The target is a bacterial GIY-YIG domain-containing protein: MNLDALVDFTNSAVEEIAKHTIGFTLTPDRLRAEEYGIAALNWSSIPYGEAGIENVPDDRRGIYAFVVCRENGVLPPHHYVMYIGIAGRRSERALRDRYRDYLNEKKVVKRPRIARMIGTWHSVLCFYFAAVDNEVTSEQLENLEKALNNALMPPCSEGDLEAELKQKRRAFR

The starting design is a 74-residue minibinder: MTLEEMKALLSPEALAIWQAVEANHNPEDYTVEELNDLAATATKEKGFAKYSNRVANHILDDFWDALDEYEKSQ

Predicted complex (target, then binder):
């Protein structure tokens, strides 16, 4: 038996499984939240990539999400929200310009969890976006982002919740 | 706009990373893309050890927003 080859095969299989494995914390009370500081959002989406970028507003601020999903008429509705962010948090930079950052490999590779998200799931990744009214303040937009992240806890958008999860993981070890 | 005006667009966290770049580099000697790389590298190397992932992404977003406005003004 070639034990070195068997070890290499096993390690490669474990790495492949780990590459495609990501955890979600789906808390019923958080998922039932109703208060977002805004009445409704009009979501649209494009597949990740250059195609369809003209559908992303070039003159509006807003909120966006990267979602792993495939809607093909056969699969049941499913959406794995991986990351939630905002465009124009402290600037007038529009959704299209923000999305273009995610098409720029040099910028993406400097964000390890975003790089993993795109590098692993790009072929089944969608960019969801919702423009906000001009009257929405930076504070309201930041509060909206925080409310959505607290509700959905996306694995690639780990803020203050990430520190809390690290503490809980240490308690279980 | 001037580099000082661009820096005024940065959050306190992003400004601190920018100031760390300035400790070793003169920003006037670099292109916008090079400035972005310097700041983002400093944030990545130091920010992920110090900041949550979401805060680190906001810091990078702040740099890219500010540098985009600066570049458009040139």
């Amino acid at each position: 038996m070639n034990l070195d080859a068997l070890v290499d095969f096993t390690n490669s299989a474990v790495e492949e499984i780990a590459k495609h494995t990501i955890g979600f914390t789906l808390t019923p009370d958080r998922l039932r939240a109703e208060e977002y500081g805004i009445a409704a959002l009009n979501w649209s989406s494009i597949p990740y990539g250059e195609a369809g970028i003209e559908n992303v507003p070039d003159d509006r601020r807003g909120i966006y999400a990267f979602v792993v999903c495939r809607e093909n008429g056969v699969l049941p509705p499913h959406h794995y929200v991986m990351y939630i962010g905002i465009a124009g948090r402290r600037s007038e930079r529009a959704l299209r310009d923000r999305y273009r950052d995610y098409l720029n490999e040099k910028k993406v590779v400097k964000r390890p969890r975003i790089a993993r998200m795109i590098g692993t799931w790009h072929s089944v990744l969608c960019f969801y976006f919702a423009a906000v009214d001009n009257e929405v303040t930076s504070e309201q937009l930041e509060n909206l982002e925080k409310a959505l992240n607290n509700a959905l806890m996306p694995p690639c958008s780990e803020g203050d919740l990430e520190a809390e999860l690290k503490q809980k993981r240490r308690a279980f070890r | 706009m001037t580099l000082e005006e661009m820096k005024a667009l940065l959050s306190p966290e992003a400004l601190a990373i920018w100031q760390a770049v300035e400790a070793n580099h003169n920003p006037e000697d670099y292109t916008v893309e090079e400035l972005n790389d310097l700041a983002a590298t400093a944030t990545k190397e130091k920010g992920f050890a110090k900041y949550s992932n979401r805060v680190a992404n906001h810091i990078l977003d702040d740099f890219w927003d500010a540098l985009d406005e600066y570049e458009k003004s040139q």

The site is rich in positive charge. Target Arg89, Arg90, Arg93 and Arg111 lie in loops, while Arg98, Lys106, Lys107, Lys110 and the acidic Glu145 lie in helices, and Tyr83 sits on a strand. The binder faces this surface mainly with its fourth helix, helped by its third helix and an early loop.

Each step ranks a variant against the template, the best design so far. All structures and outcomes here are computed predictions, not measurements.

## Step 1: Ser52Lys

Binder Ser52, in the loop before helix 4, only grazes target Gly159. Predicted gain, loss or no change from Ser52Lys?

Result: A large gain, and this variant becomes the template. Lys52 has no lasting contact with the target. Elsewhere, the backbone of binder Leu10 gains a hydrogen bond to target Arg90, and helix 3 adds packing against target Lys106 and Lys110, while binder Asn53 loses contacts. The benefit may be indirect, since nothing at position 52 explains it.

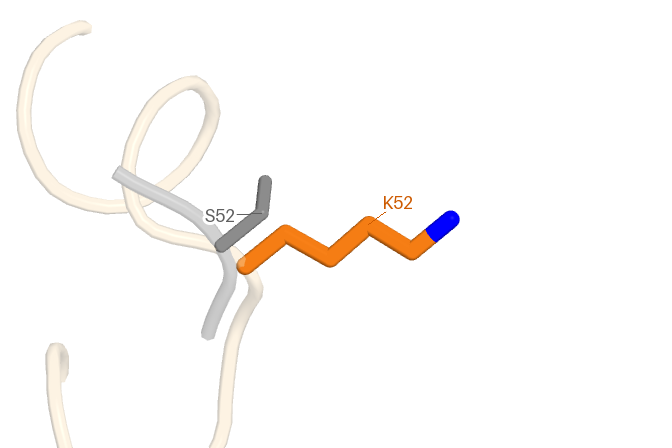
Ser52Lys, with the old binder laid onto the new pose, the old side chain gray and the new one orange; target residues, blue in close-ups, are too distant to appear. In every panel, a dashed line is a polar contact in that particular model; the description keeps to bonds found in a majority of the models.

## Step 2: Asn53Tyr and Asn57Glu

In binder helix 4, Asn53 rests against target Glu158, and Asn57 brushes target Arg111, Ser157 and Glu158. Is the predicted effect of Asn53Tyr with Asn57Glu on affinity positive, negative, or null?

Result: Strongly negative, so the template stays. The variant cannot be placed reliably on the target. The larger side chains may crowd the interface, but neither can be singled out.

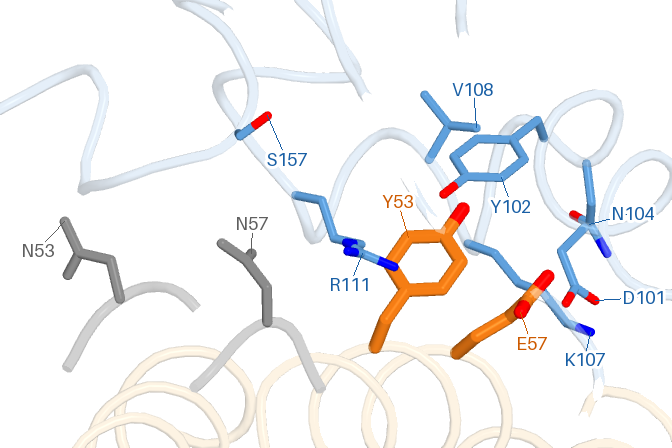
Asn53Tyr and Asn57Glu laid onto the earlier pose, near target residues including Lys107, Arg111 and Ser157.

## Step 3: Asp37Tyr and Ala40Tyr

Binder Asp37 and Ala40, in helix 3, both lie against target Lys110. So if I introduce Asp37Tyr and Ala40Tyr, does predicted binding go down?

Result: Yes, it drops sharply, and neither edit is kept. Binder Tyr37 finds no stable partner, and Tyr40 only skims target Arg113, Glu158 and Gly159. The binder shifts, losing its salt bridge to target Lys106 and its backbone hydrogen bond to target Arg90. Two aromatic rings are probably too bulky for this face.

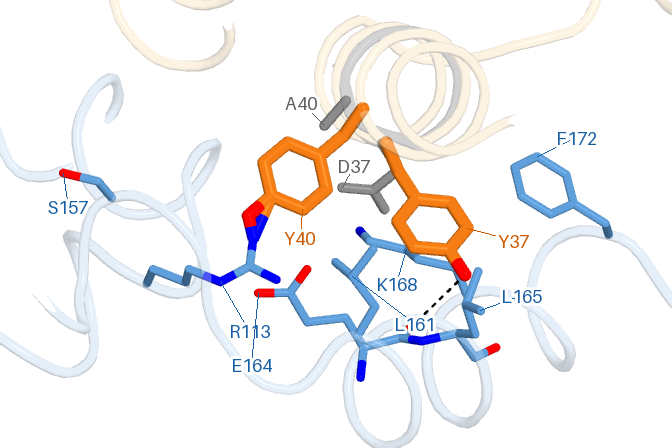
Asp37Tyr and Ala40Tyr, with the old binder laid onto the new pose, near target residues including Arg113, Ser157 and Leu161.

## Step 4: His58Gln

Binder His58, in helix 4, touches target Arg89 and Glu145 and forms a hydrogen bond with the latter. Predicted gain, loss or no change from His58Gln?

Result: A large loss, so histidine stays. No dependable bound arrangement emerges. Glutamine can also donate hydrogen bonds, which suggests that the shape and packing of the ring matter.

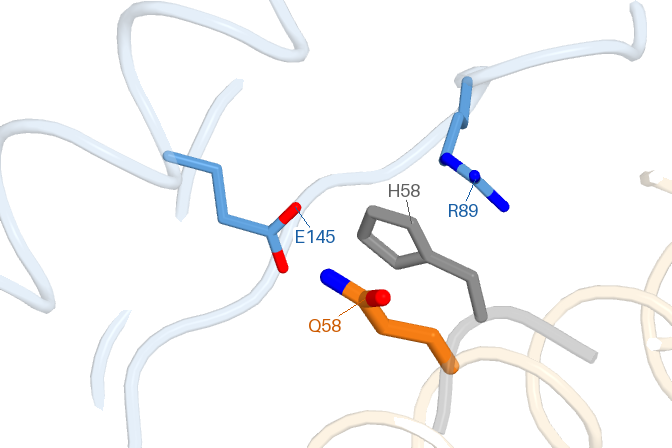
His58Gln beside target Arg89 and Glu145.

## Step 5: Leu10Phe and Asp61Leu

Binder Leu10, in the early loop, makes a backbone hydrogen bond to target Arg90. Binder Asp61, in helix 4, lies against target Arg98 and forms a salt bridge with target Arg111. Is the modelled effect of Leu10Phe with Asp61Leu on affinity positive, negative, or null?

Result: Negative, and the template is unchanged. Binder Phe10 keeps the backbone bond. Binder Leu61 still touches target Arg98 but cannot form a salt bridge, and binder Trp64 loses some packing. The missing charge is a plausible cause, though the edits are not separated.

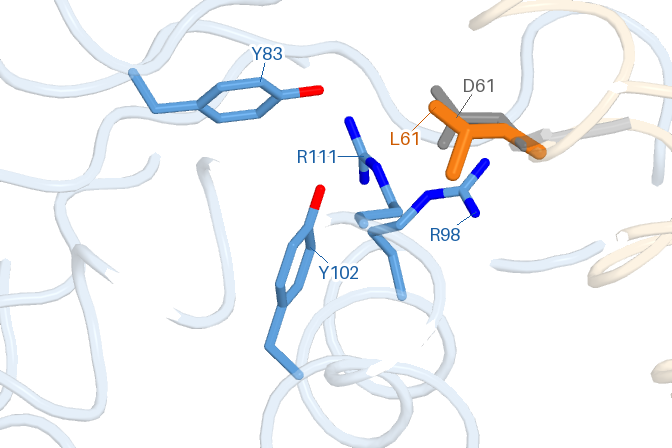
Asp61Leu among target Tyr83, Arg98, Tyr102 and Arg111.

## Step 6: Ala40Thr

The methyl group of binder Ala40 sits on helix 3, where the residue meets target Lys110. So if I introduce Ala40Thr, does predicted binding go down?

Result: Yes, it drops steeply, and the edit is discarded. Binder Thr40 still meets target Lys110, but binder Asp37 no longer packs there. A branched side chain may be too large for this spot, and threonine also suits helices less well than alanine.

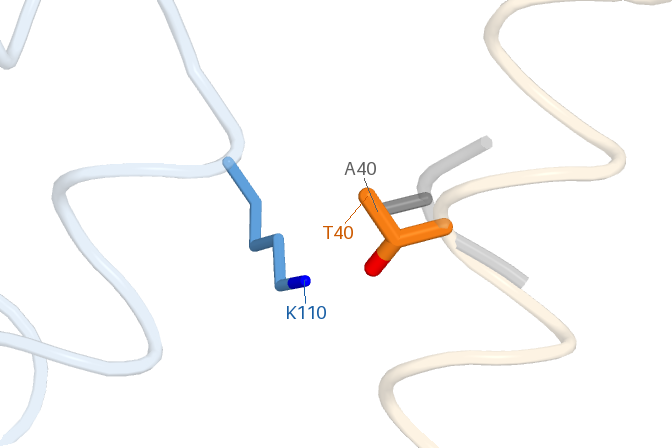
Ala40Thr next to target Lys110.

## Step 7: Ser11Gln

Binder Ser11, in the early loop, sits against target Arg90. Predicted gain, loss or no change from Ser11Gln?

Result: A loss, so serine remains. Binder Gln11 keeps the contact, and binder His58 adds a backbone hydrogen bond to target Arg89. The contacts do not account for the decline.

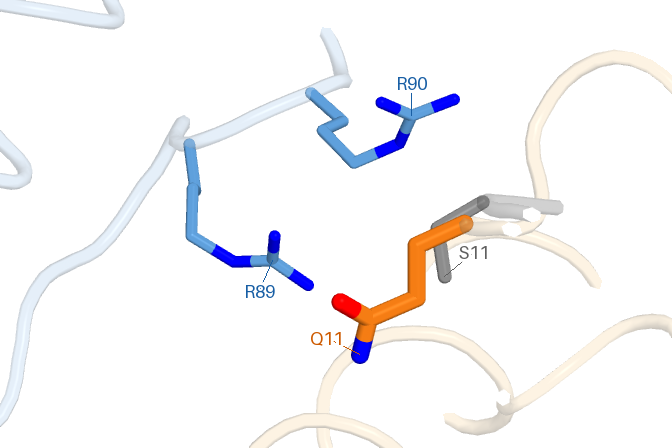
Ser11Gln with target Arg89 and Arg90.

## Step 8: Ala40Gly and Asn57Asp

Binder Ala40 contacts target Lys110, while binder Asn57 only just reaches target Arg111, Ser157 and Glu158. Is the computed effect of Ala40Gly with Asn57Asp on affinity positive, negative, or null?

Result: Positive, and both edits enter the template. Binder Asp57 packs against target Tyr83 and makes a salt bridge and a backbone hydrogen bond with target Arg111. Binder Gly40 hardly reaches target Lys110, but its neighbour Thr41 gains a hydrogen bond to that lysine.

The new charge pair is a likely contributor, although neither edit is tested alone. Glutamate brings the same charge in step 2, so either its extra length or the accompanying tyrosine may be the problem there.

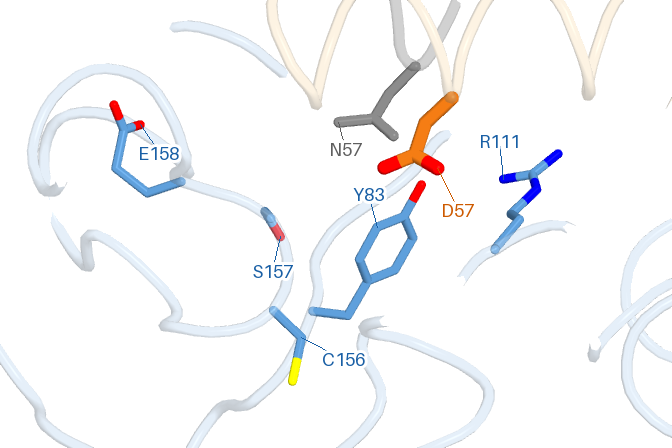
Asn57Asp among target Tyr83, Arg111, Cys156, Ser157 and Glu158.

## Step 9: Asp57Phe and His58Pro

Binder Asp57 engages target Tyr83 and Arg111, and binder His58 engages target Arg89 and Glu145. Predicted gain, loss or no change from Asp57Phe with His58Pro?

Result: A large loss, and the template stands. The binder's position becomes uncertain. Phenylalanine removes a negative charge, while proline removes a hydrogen-bonding ring and tends to break helices. Either could be enough.

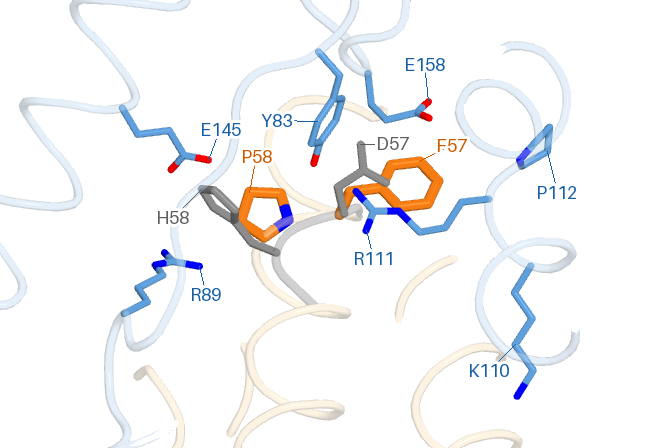
Asp57Phe and His58Pro, with target residues including Tyr83, Arg89, Arg111 and Glu145.

## Step 10: Lys52Ser and Trp64Tyr

Binder Lys52 has no regular target partner. Binder Trp64, in helix 4, lies against target Arg98, Asp101, Tyr102, Lys107 and Arg111. So if I introduce Lys52Ser and Trp64Tyr, does predicted binding go down?

Result: No, it goes up, and both edits are carried forward. Binder Tyr64 packs against just Asp101 and Lys107 of the target but adds a hydrogen bond to the backbone of that lysine. Binder Asp57 trades its backbone bond to target Arg111 for a hydrogen bond to target Tyr83.

Binder Ser52 makes no lasting contact and reverses the favorable edit of step 1. That points to the tyrosine and its hydroxyl group, though no variant isolates it.

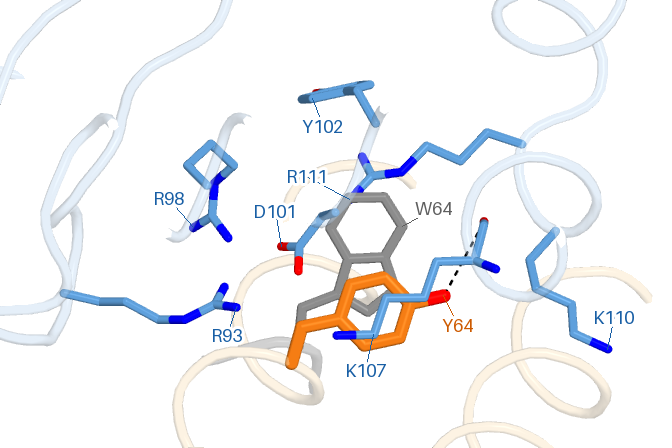
Trp64Tyr, with target residues including Arg98, Asp101, Tyr102 and Lys107.

## Step 11: Glu33Asp and Asp61Ile

Binder Glu33, in helix 3, forms a salt bridge with target Lys106, and binder Asp61 now bridges to target Arg98 and Arg111. Is the predicted effect of Glu33Asp with Asp61Ile on affinity positive, negative, or null?

Result: Strongly negative, so neither edit stays. Binder Asp33 holds no steady partner, perhaps because it is too short, and Ile61 merely brushes target Tyr83, Arg98 and Arg111. The lost salt bridges probably explain the drop, in unknown shares.

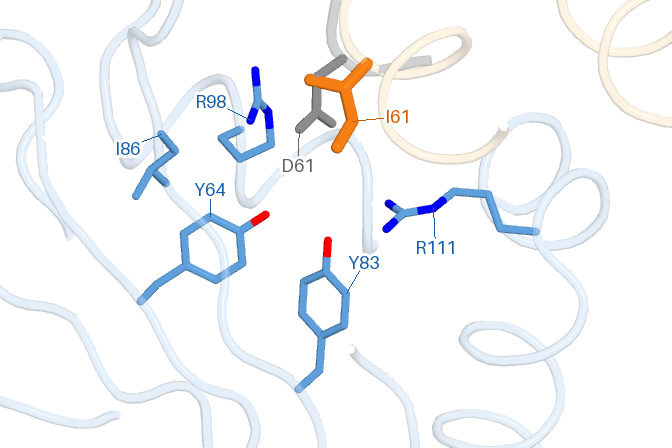
Asp61Ile, with target residues including Tyr83, Ile86, Arg98 and Arg111.

## Step 12: Leu10Asp

Binder Leu10 reaches target Arg90 through a backbone hydrogen bond. So if I introduce Leu10Asp, does expected binding go down?

Result: Yes, it drops a long way, and leucine is retained. The complex has no trustworthy pose, even though an acid near an arginine looks attractive. A hydrophobic side chain may be needed to hold the loop in shape, which would fit phenylalanine preserving the bond in step 5.

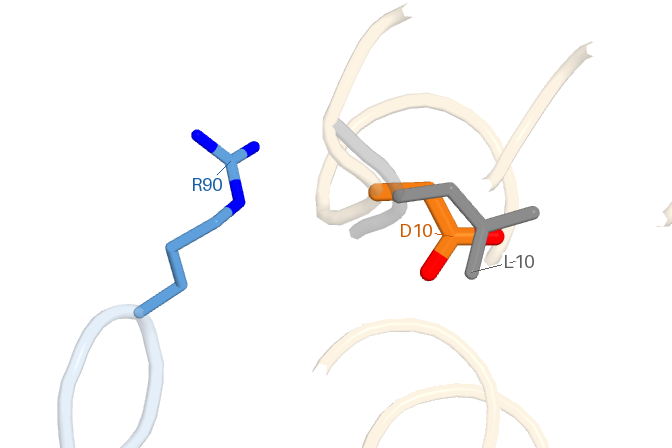
Leu10Asp laid onto the earlier pose, beside target Arg90.

## Step 13: Ser11Trp and Asp68Glu

Binder Ser11 touches target Arg90. Binder Asp68, late in helix 4, forms a salt bridge with target Arg93 but also lies near the like charge of target Asp97. Predicted gain, loss or no change from Ser11Trp with Asp68Glu?

Result: A large loss, leaving the template as it is. No clear docking emerges. Tryptophan may crowd the loop, in line with the loss from glutamine there, or the longer acid may sit poorly.

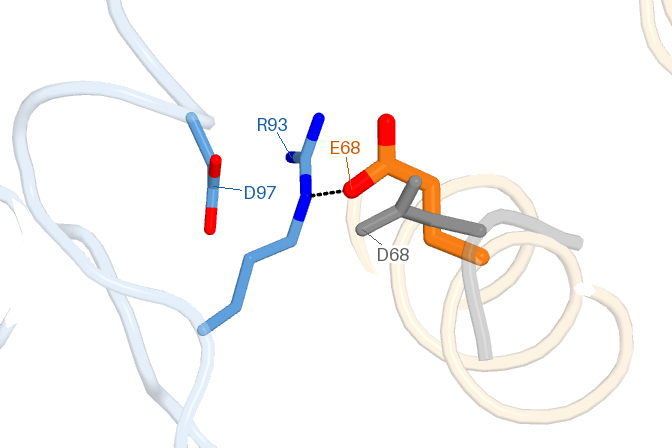
Asp68Glu with target Arg93 and Asp97.

## Step 14: Leu10Asp and Asp68Gln

The backbone of binder Leu10 bonds to target Arg90, and binder Asp68 pairs with target Arg93. Is the modelled effect of Leu10Asp with Asp68Gln on affinity positive, negative, or null?

Result: Strongly negative, and both are set aside. The placement is again unreliable. Leu10Asp does this by itself, so the step shows only that Asp68Gln does not rescue it.

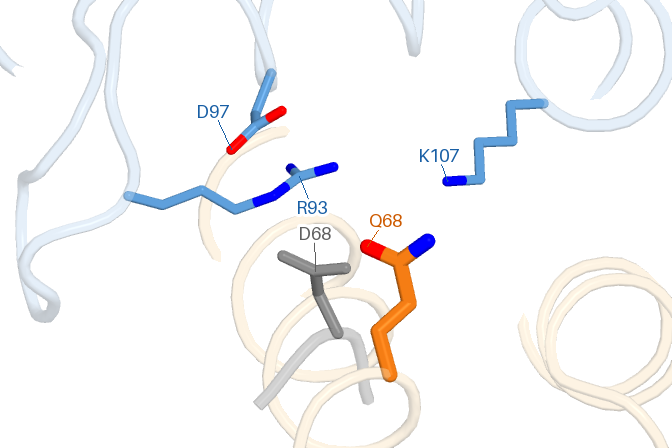
Asp68Gln laid onto the earlier pose, near target Arg93, Asp97 and Lys107.

## Step 15: Leu60Tyr and Asp68Thr

In binder helix 4, Leu60 rests against target Lys110 and Arg111, and Asp68 pairs with target Arg93. So if I introduce Leu60Tyr and Asp68Thr, does predicted binding go down?

Result: Yes, it drops heavily, and the template is kept. The pose is too uncertain to assign contacts. Tyrosine may not fit the space that leucine fills, and threonine gives up a salt bridge, but their effects cannot be told apart.

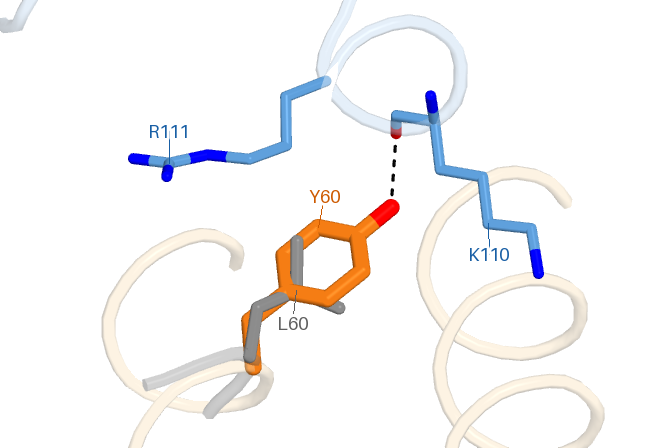
Leu60Tyr beside target Lys110 and Arg111.

## What this target wants

The best design is the template from step 10: MTLEEMKALLSPEALAIWQAVEANHNPEDYTVEELNDLAGTATKEKGFAKYSNRVADHILDDFYDALDEYEKSQ

It carries Ala40Gly, Asn57Asp and Trp64Tyr, ranks far above the start, and has a confidently predicted interface.

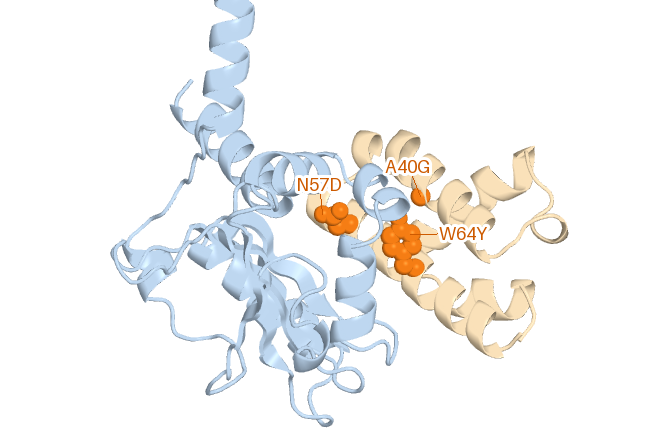
The final complex, with the target pale blue, the binder pale orange and side chains that differ from the start as orange spheres.

The predictions favor an acidic binder helix laid along the target's arginines. Binder Asp57 and Asp61 pair with target Arg111, binder Asp61 and Asp65 with target Arg98, binder Asp62 with target Arg89, and binder Asp65 and Asp68 with target Arg93. Positions 62 and 65 are never varied, and the other three change only alongside a second edit.

On the same helix, the favored design has histidine at 58 for target Glu145, leucine at 60 against target Lys110 and Arg111, and tyrosine at 64 for the backbone of target Lys107. Along the edges, it has acids at 33 and 37 facing target Lys106 and Lys110, a very small residue at 40, a hydrophobic one at 10 and serine at 11.

The predictions argue against adding bulk at binder positions 11 or 40, replacing His58, putting aspartate at 10 and, less certainly, exchanging the central acids for hydrophobic side chains.